The target was 6-pyruvoyltetrahydropterin/6-carboxytetrahydropterin synthase.

Target sequence: MYSVTVTETFIAQHYLTVPNPGPEGELHSHQFTMEATFEGEQLGEYGYLIDIDDVKAGLDAVRERYADETLNEQPAFEGRNPSVEHFSRIACETLLEHVDPAAADRVRVRMWEDDDAAAGYETAL

Starting minibinder: RLRYEDRFLASRPPGSRERLLKRRRDDRPGFAESLKNVAAAYEHSGDRENAELARRAVEELEQ

Modelled complex:
Amino acid sequence: MYSVTVTETFIAQHYLTVPNPGPEGELHSHQFTMEATFEGEQLGEYGYLIDIDDVKAGLDAVRERYADETLNEQPAFEGRNPSVEHFSRIACETLLEHVDPAAADRVRVRMWEDDDAAAGYETAL
Amino acid sequence: RLRYEDRFLASRPPGSRERLLKRRRDDRPGFAESLKNVAAAYEHSGDRENAELARRAVEELEQ
Repeated sequence: MYSVTVTETFIAQHYLTVPNPGPEGELHSHQFTMEATFEGEQLGEYGYLIDIDDVKAGLDAVRERYADETLNEQPAFEGRNPSVEHFSRIACETLLEHVDPAAADRVRVRMWEDDDAAAGYETAL
Repeated sequence: RLRYEDRFLASRPPGSRERLLKRRRDDRPGFAESLKNVAAAYEHSGDRENAELARRAVEELEQ
């Protein structure tokens, strides 16, 4: 199985909206690292799985939308707890709006909220 | 000779910088809040240089 991974970082803020959130219910900031991995069993006709510059542009679109903003105030999180899990899915969906998957048949986005913790979303292409 | 808030703005991603410029013009309290939030993120991640820049920009706004 072939893979291509691209990362980008940005700052955003959130507070969790669950019933007993503890400290996470207070507005707080993270430097997020988005890690997008595309996988596939085959390469395309020119020996590429996917265009890395296309993936970079897709991650740029996520960063442009959410950097330095409060996630709770963003349309994509309306009615949703802005957990890192939800953010990983939203980032993946936004990424796929901008990227031709080419020969890739699976994508995974991991959203690292710090050096030690990430949440992920993955789906077939 | 740039003010700290101008140096802070120059350090942000282009989309964020556009939104922050509007905030600075139209919503000074929201702009100050944004600076404080970014400063907190840099402090938490241990990025001392960028945290200091953001902190100086906040001090400049609050004088």

Every structure and every change in binding described here was estimated by computation rather than measured.

## Candidate 1

The first replacement was G15→N, at a binder loop glycine whose backbone hydrogen-bonded to target E64. Seemingly, the variant's predicted affinity was far below that of the starting design. No reliable bound arrangement emerged. Glycine permits backbone shapes that most residues resist, and the loop may have needed that freedom.

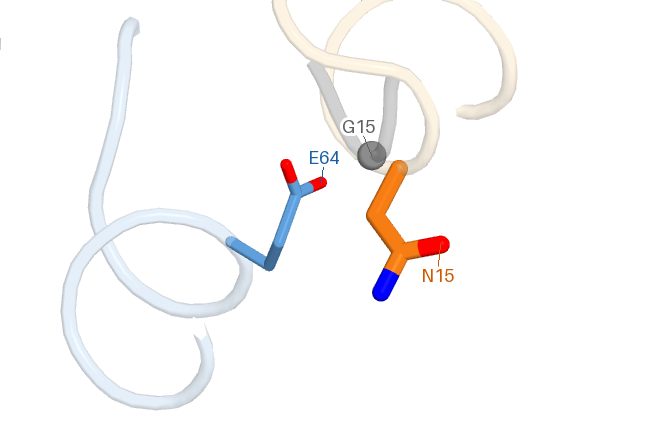
G15→N beside target E64, with the old side chain gray, the new one orange and the target residue blue. These views use one predicted model apiece and draw its polar contacts as dashes; only those that persist from model to model count as bonds in the text.

## Candidate 2

R12→H changed a binder loop arginine that formed a salt bridge with target D68. On this prediction, the replacement would make binding much weaker. The binder could not be placed with confidence. Histidine, shorter and mostly uncharged, probably could not maintain the bridge.

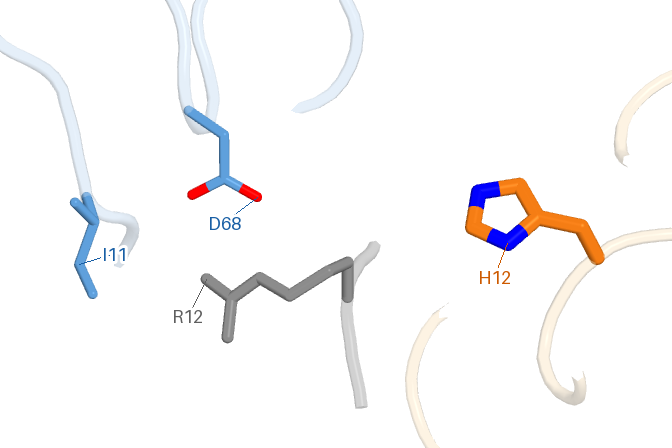
R12→H, laid onto the earlier design's pose, with target I11 and D68.

## Candidate 3

Through R23→K, the binder was modified in its second helix, where arginine paired with target E69. Its predicted affinity fell sharply, and its position on the target became uncertain. Lysine kept the charge, so arginine's reach or its broader hydrogen-bonding tip may have mattered in this setting.

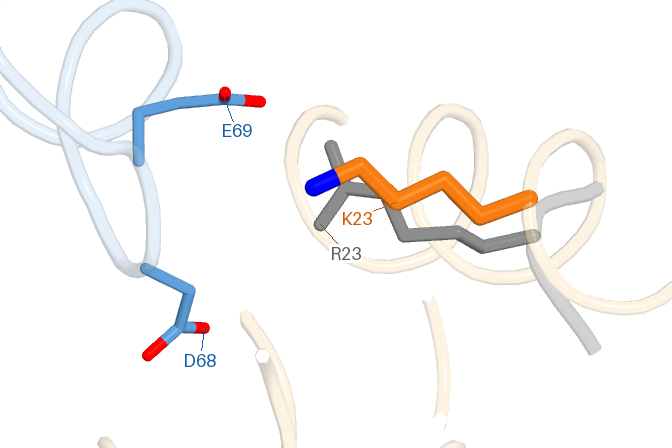
R23→K with target D68 and E69.

## Candidate 4

R12→W + G15→K altered both the binder's salt-bridge partner for target D68 and the glycine bonded to target E64. The variant's computed affinity appeared far lower than that of the working design, still the starting sequence. No dependable complex was obtained. Losing the arginine, restricting the loop, or both could have been responsible.

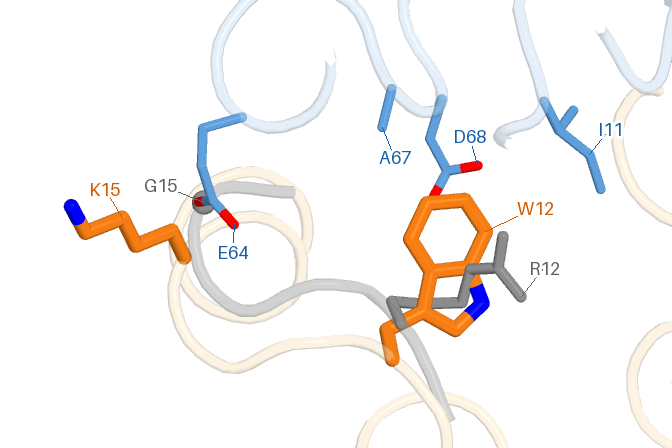
R12→W + G15→K, superimposed on the earlier design's pose, with target I11, E64, A67 and D68.

## Candidate 5

S45→Y put an aromatic ring in the binder's third helix, where serine hydrogen-bonded to target Q31. As modelled, this would weaken binding greatly. There was no trustworthy placement from which to read new contacts. Tyrosine was plausibly too bulky for a spot that suited a small hydroxyl side chain.

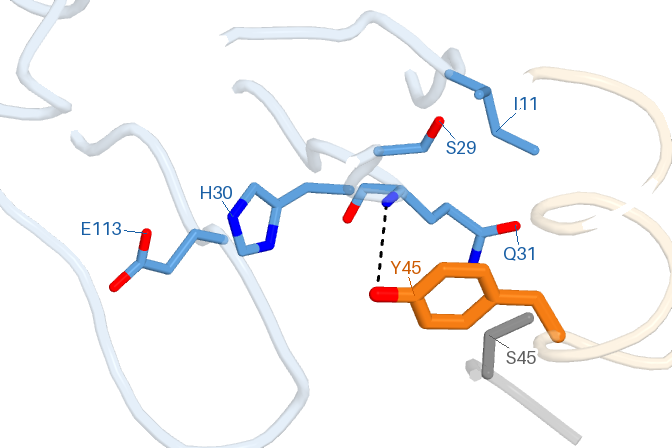
S45→Y among target I11, S29, H30, Q31 and E113.

## Candidate 6

With E33→H, the binder was changed at a third-helix glutamate that only grazed target L27. Its expected affinity fell. H33 did rest against L27, so the closer contact did not explain the loss.

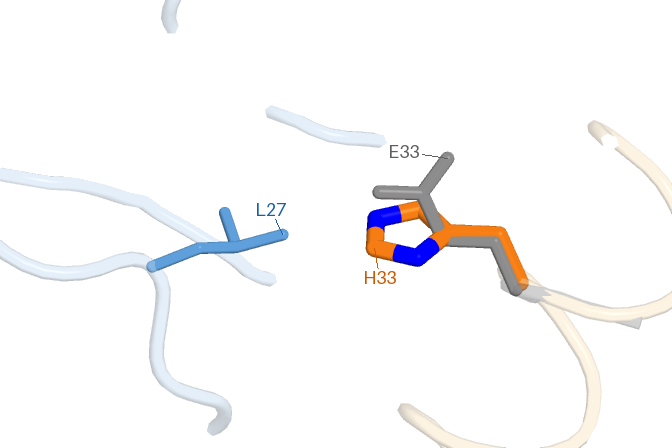
E33→H beside target L27.

## Candidate 7

R12→L + S45→D replaced the binder residues that bonded to target D68 and Q31, respectively. Compared with the working design, the variant seemed to have far lower predicted affinity. It found no convincing position on the target. Leucine could not form a salt bridge, and aspartate lacked serine's hydrogen-bond donor, but their effects could not be separated.

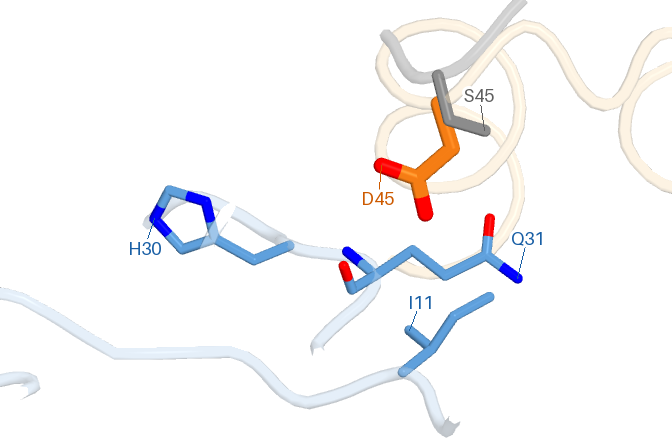
S45→D, laid onto the earlier design's pose, with target I11, H30 and Q31.

## Candidate 8

R12→A + V38→L removed the arginine paired with target D68 and enlarged a third-helix valine lying against target I11 and D68. By this estimate, the pair would make binding much weaker. The bound geometry was unresolved. Losing the salt bridge may have been enough, so the result said little about leucine itself.

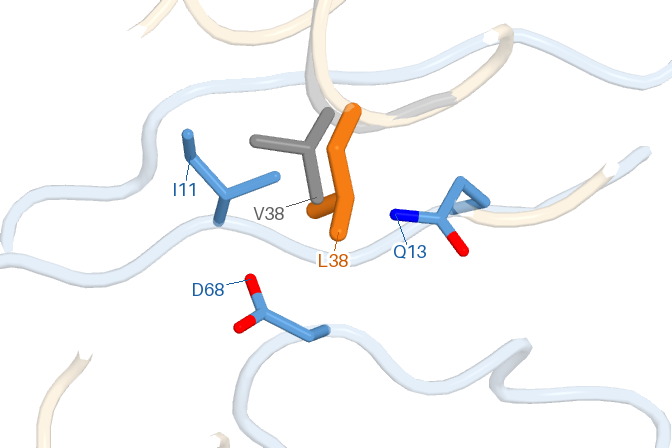
V38→L, overlaid on the earlier design's pose, with target I11, Q13 and D68.

## Candidate 9

The binder was modified through R12→V alone, again at the partner of target D68, and its computed affinity dropped steeply. No credible complex resulted. Histidine, tryptophan, leucine, alanine and valine had now all fared poorly here, alone or in pairs, suggesting a need for a long, positively charged side chain.

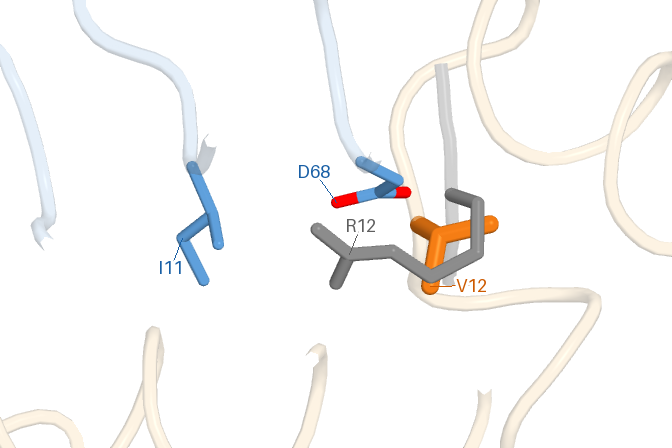
R12→V, placed on the earlier design's pose, with target I11 and D68.

## Candidate 10

P14→Y replaced a binder loop proline that brushed target E64. The variant's modelled affinity was apparently lower than the working design's. Tyrosine likewise only skimmed E64. Elsewhere, binder A41 gained contact with target H30, while binder V38 lost contact with target D68. Proline may have served mainly to hold the loop's shape.

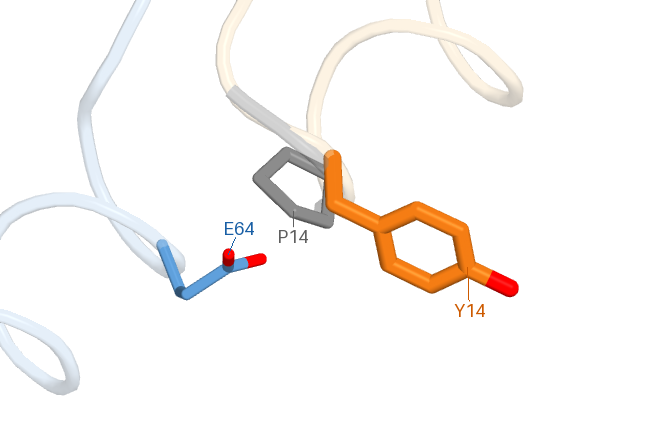
P14→Y near target E64.

## Candidate 11

N37→D introduced a charge in the binder's third helix, where asparagine leaned on target Q13 and made a backbone hydrogen bond to target S29. On this prediction, binding would be far weaker. The binder's placement was doubtful. Because the two side chains are similar in size, the negative charge or the lost amide donor was the likelier cause.

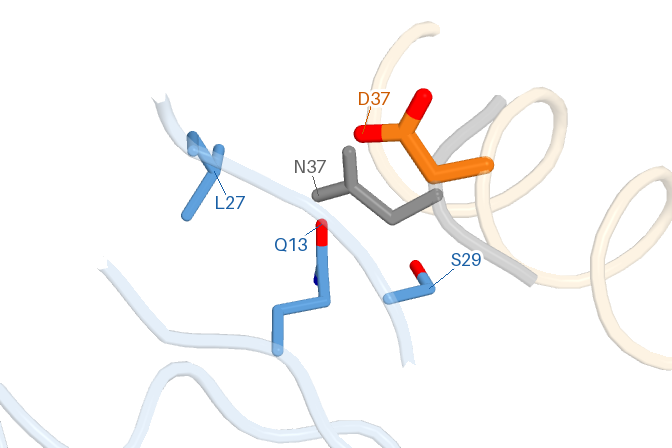
N37→D with target Q13, L27 and S29.

## Candidate 12

Through A41→M, the binder was altered at a third-helix alanine nestled against target I11 and S29. Its predicted affinity fell a long way. Methionine kept those contacts, reached target A12, Q13 and D68, and made a backbone hydrogen bond to S29. However, binder S16 parted from target A67, binder N37 left target Q13, and binder S45 lost its hydrogen bond to target Q31. The larger residue probably made room by displacing its neighbours.

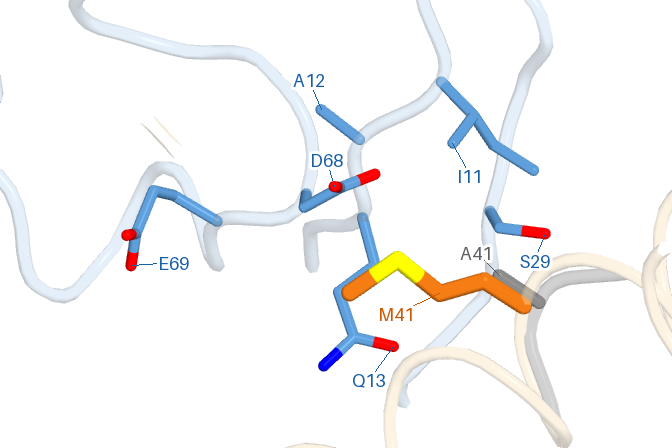
A41→M, with the old binder laid onto the new pose, among target I11, A12, Q13, S29, D68 and E69.

## Candidate 13

R23→N revisited the binder arginine that bridged to target E69. Seemingly, the variant's computed affinity was far below the working design's. No bound arrangement could be trusted. Asparagine is short and neutral, so this result, like the earlier one with lysine, fitted a need for arginine's reach toward E69.

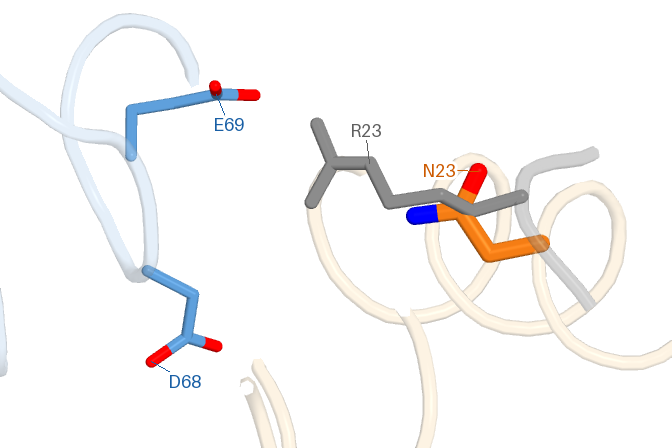
R23→N with target D68 and E69.

## Candidate 14

S34→F replaced a serine in the binder's third helix that had no lasting contact with the target. According to the prediction, this would make binding stronger, and the variant became the working design.

F34 settled against target D68. Binder L20 also met D68, while binder A41 and Y42 gained contact with target H30 and Q31, respectively. Binder G15 lost its hydrogen bond to target E64, and binder S16 and N37 no longer touched target A67 and Q13, respectively. The ring may have filled unused space and reseated the binder more snugly.

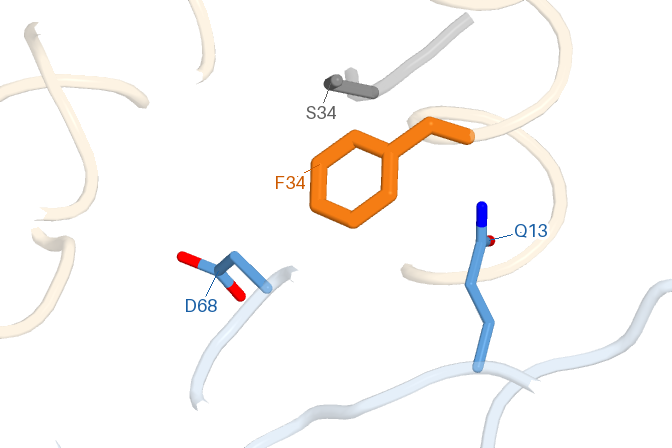
S34→F with target Q13 and D68.

## Candidate 15

The binder was next modified through R24→Y + E49→R, in its second and fourth helices, where neither old residue consistently touched the target. Its predicted affinity rose, and both replacements were carried forward.

Y24 made only glancing contact with target Q13, and R49 had no steady partner. Binder V38 was now seen against target I11, as in the starting design, and binder S45 added packing against target Q31. A subtle shift in the helices, or a more positive charge near an acidic surface, might have helped. Neither replacement was tested alone.

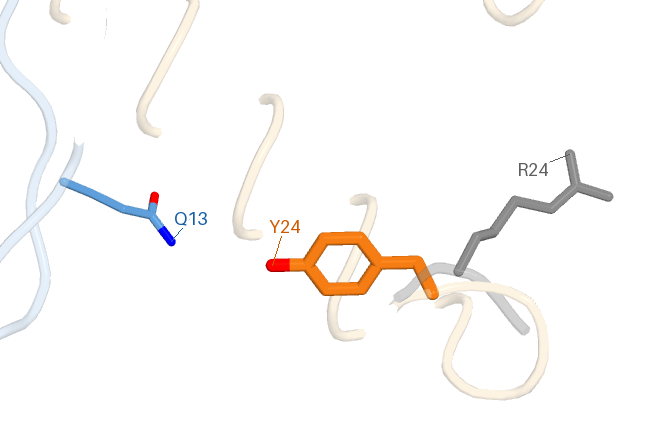
R24→Y near target Q13.

## Candidate 16

R23→K was tried again, on a working design in which binder R23 now paired with target E73 instead of E69. The variant's modelled affinity appeared higher than the working design's, and the replacement was kept.

K23 preserved the E73 salt bridge. Binder N37 gained a hydrogen bond to the backbone of target L27, and binder V38 lost contact with target I11. The same replacement had been very unfavorable in candidate 3, so lysine perhaps suited the approach to E73 better than the approach to E69.

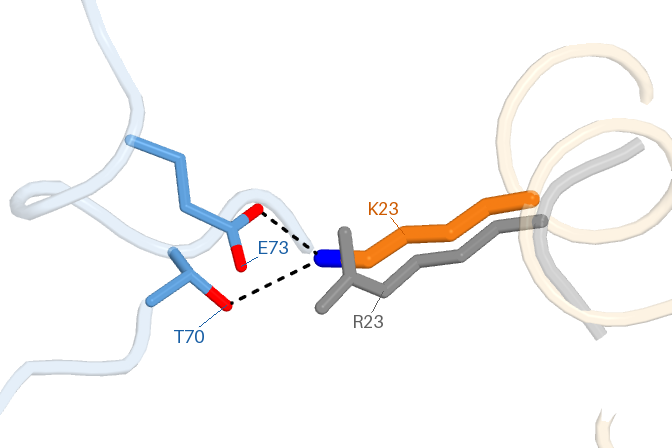
R23→K with target T70 and E73.

## The final design

The best design was candidate 16, carrying R23→K + R24→Y + S34→F + E49→R. It was predicted to bind far more strongly than the starting design, through a confidently modelled interface.

Final sequence: RLRYEDRFLASRPPGSRERLLKKYRDDRPGFAEFLKNVAAAYEHSGDRRNAELARRAVEELEQ

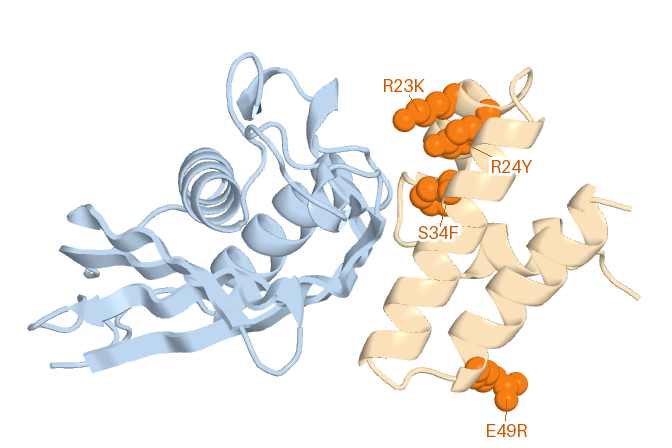
The whole final complex, with the target pale blue, the binder pale orange and side chains that differ from the start shown as orange spheres.

## What the predictions favored

Along the target's acidic stretch, the predictions favored long, positive binder side chains: R12 for target D68, R19 for E69 and K23 for E73. The choice between arginine and lysine at position 23 seemed to depend on its partner. Binder R19 also hydrogen-bonded to the backbone of target E64 and A67, binder P13 lay against target R63 and A67, and binder S16 and L20 gave target D68 a hydrogen bond and nonpolar packing.

In the binder's third helix, they favored aromatic rings at F34, against target Q13 and D68, and at Y42, against target I11 and Q31. The small A41 fitted beside target S29 and H30. Polar N37, H44 and S45 hydrogen-bonded to the target's L27 backbone, D114 and Q31, respectively.

The predictions argued against removing binder R12, replacing the loop's P14 or G15, putting histidine at 33 or an acid at 37, and adding bulk at 41 or 45. A larger side chain was favored at 34, where the binder had not yet engaged the target, while small residues were preferred where the fit was already close.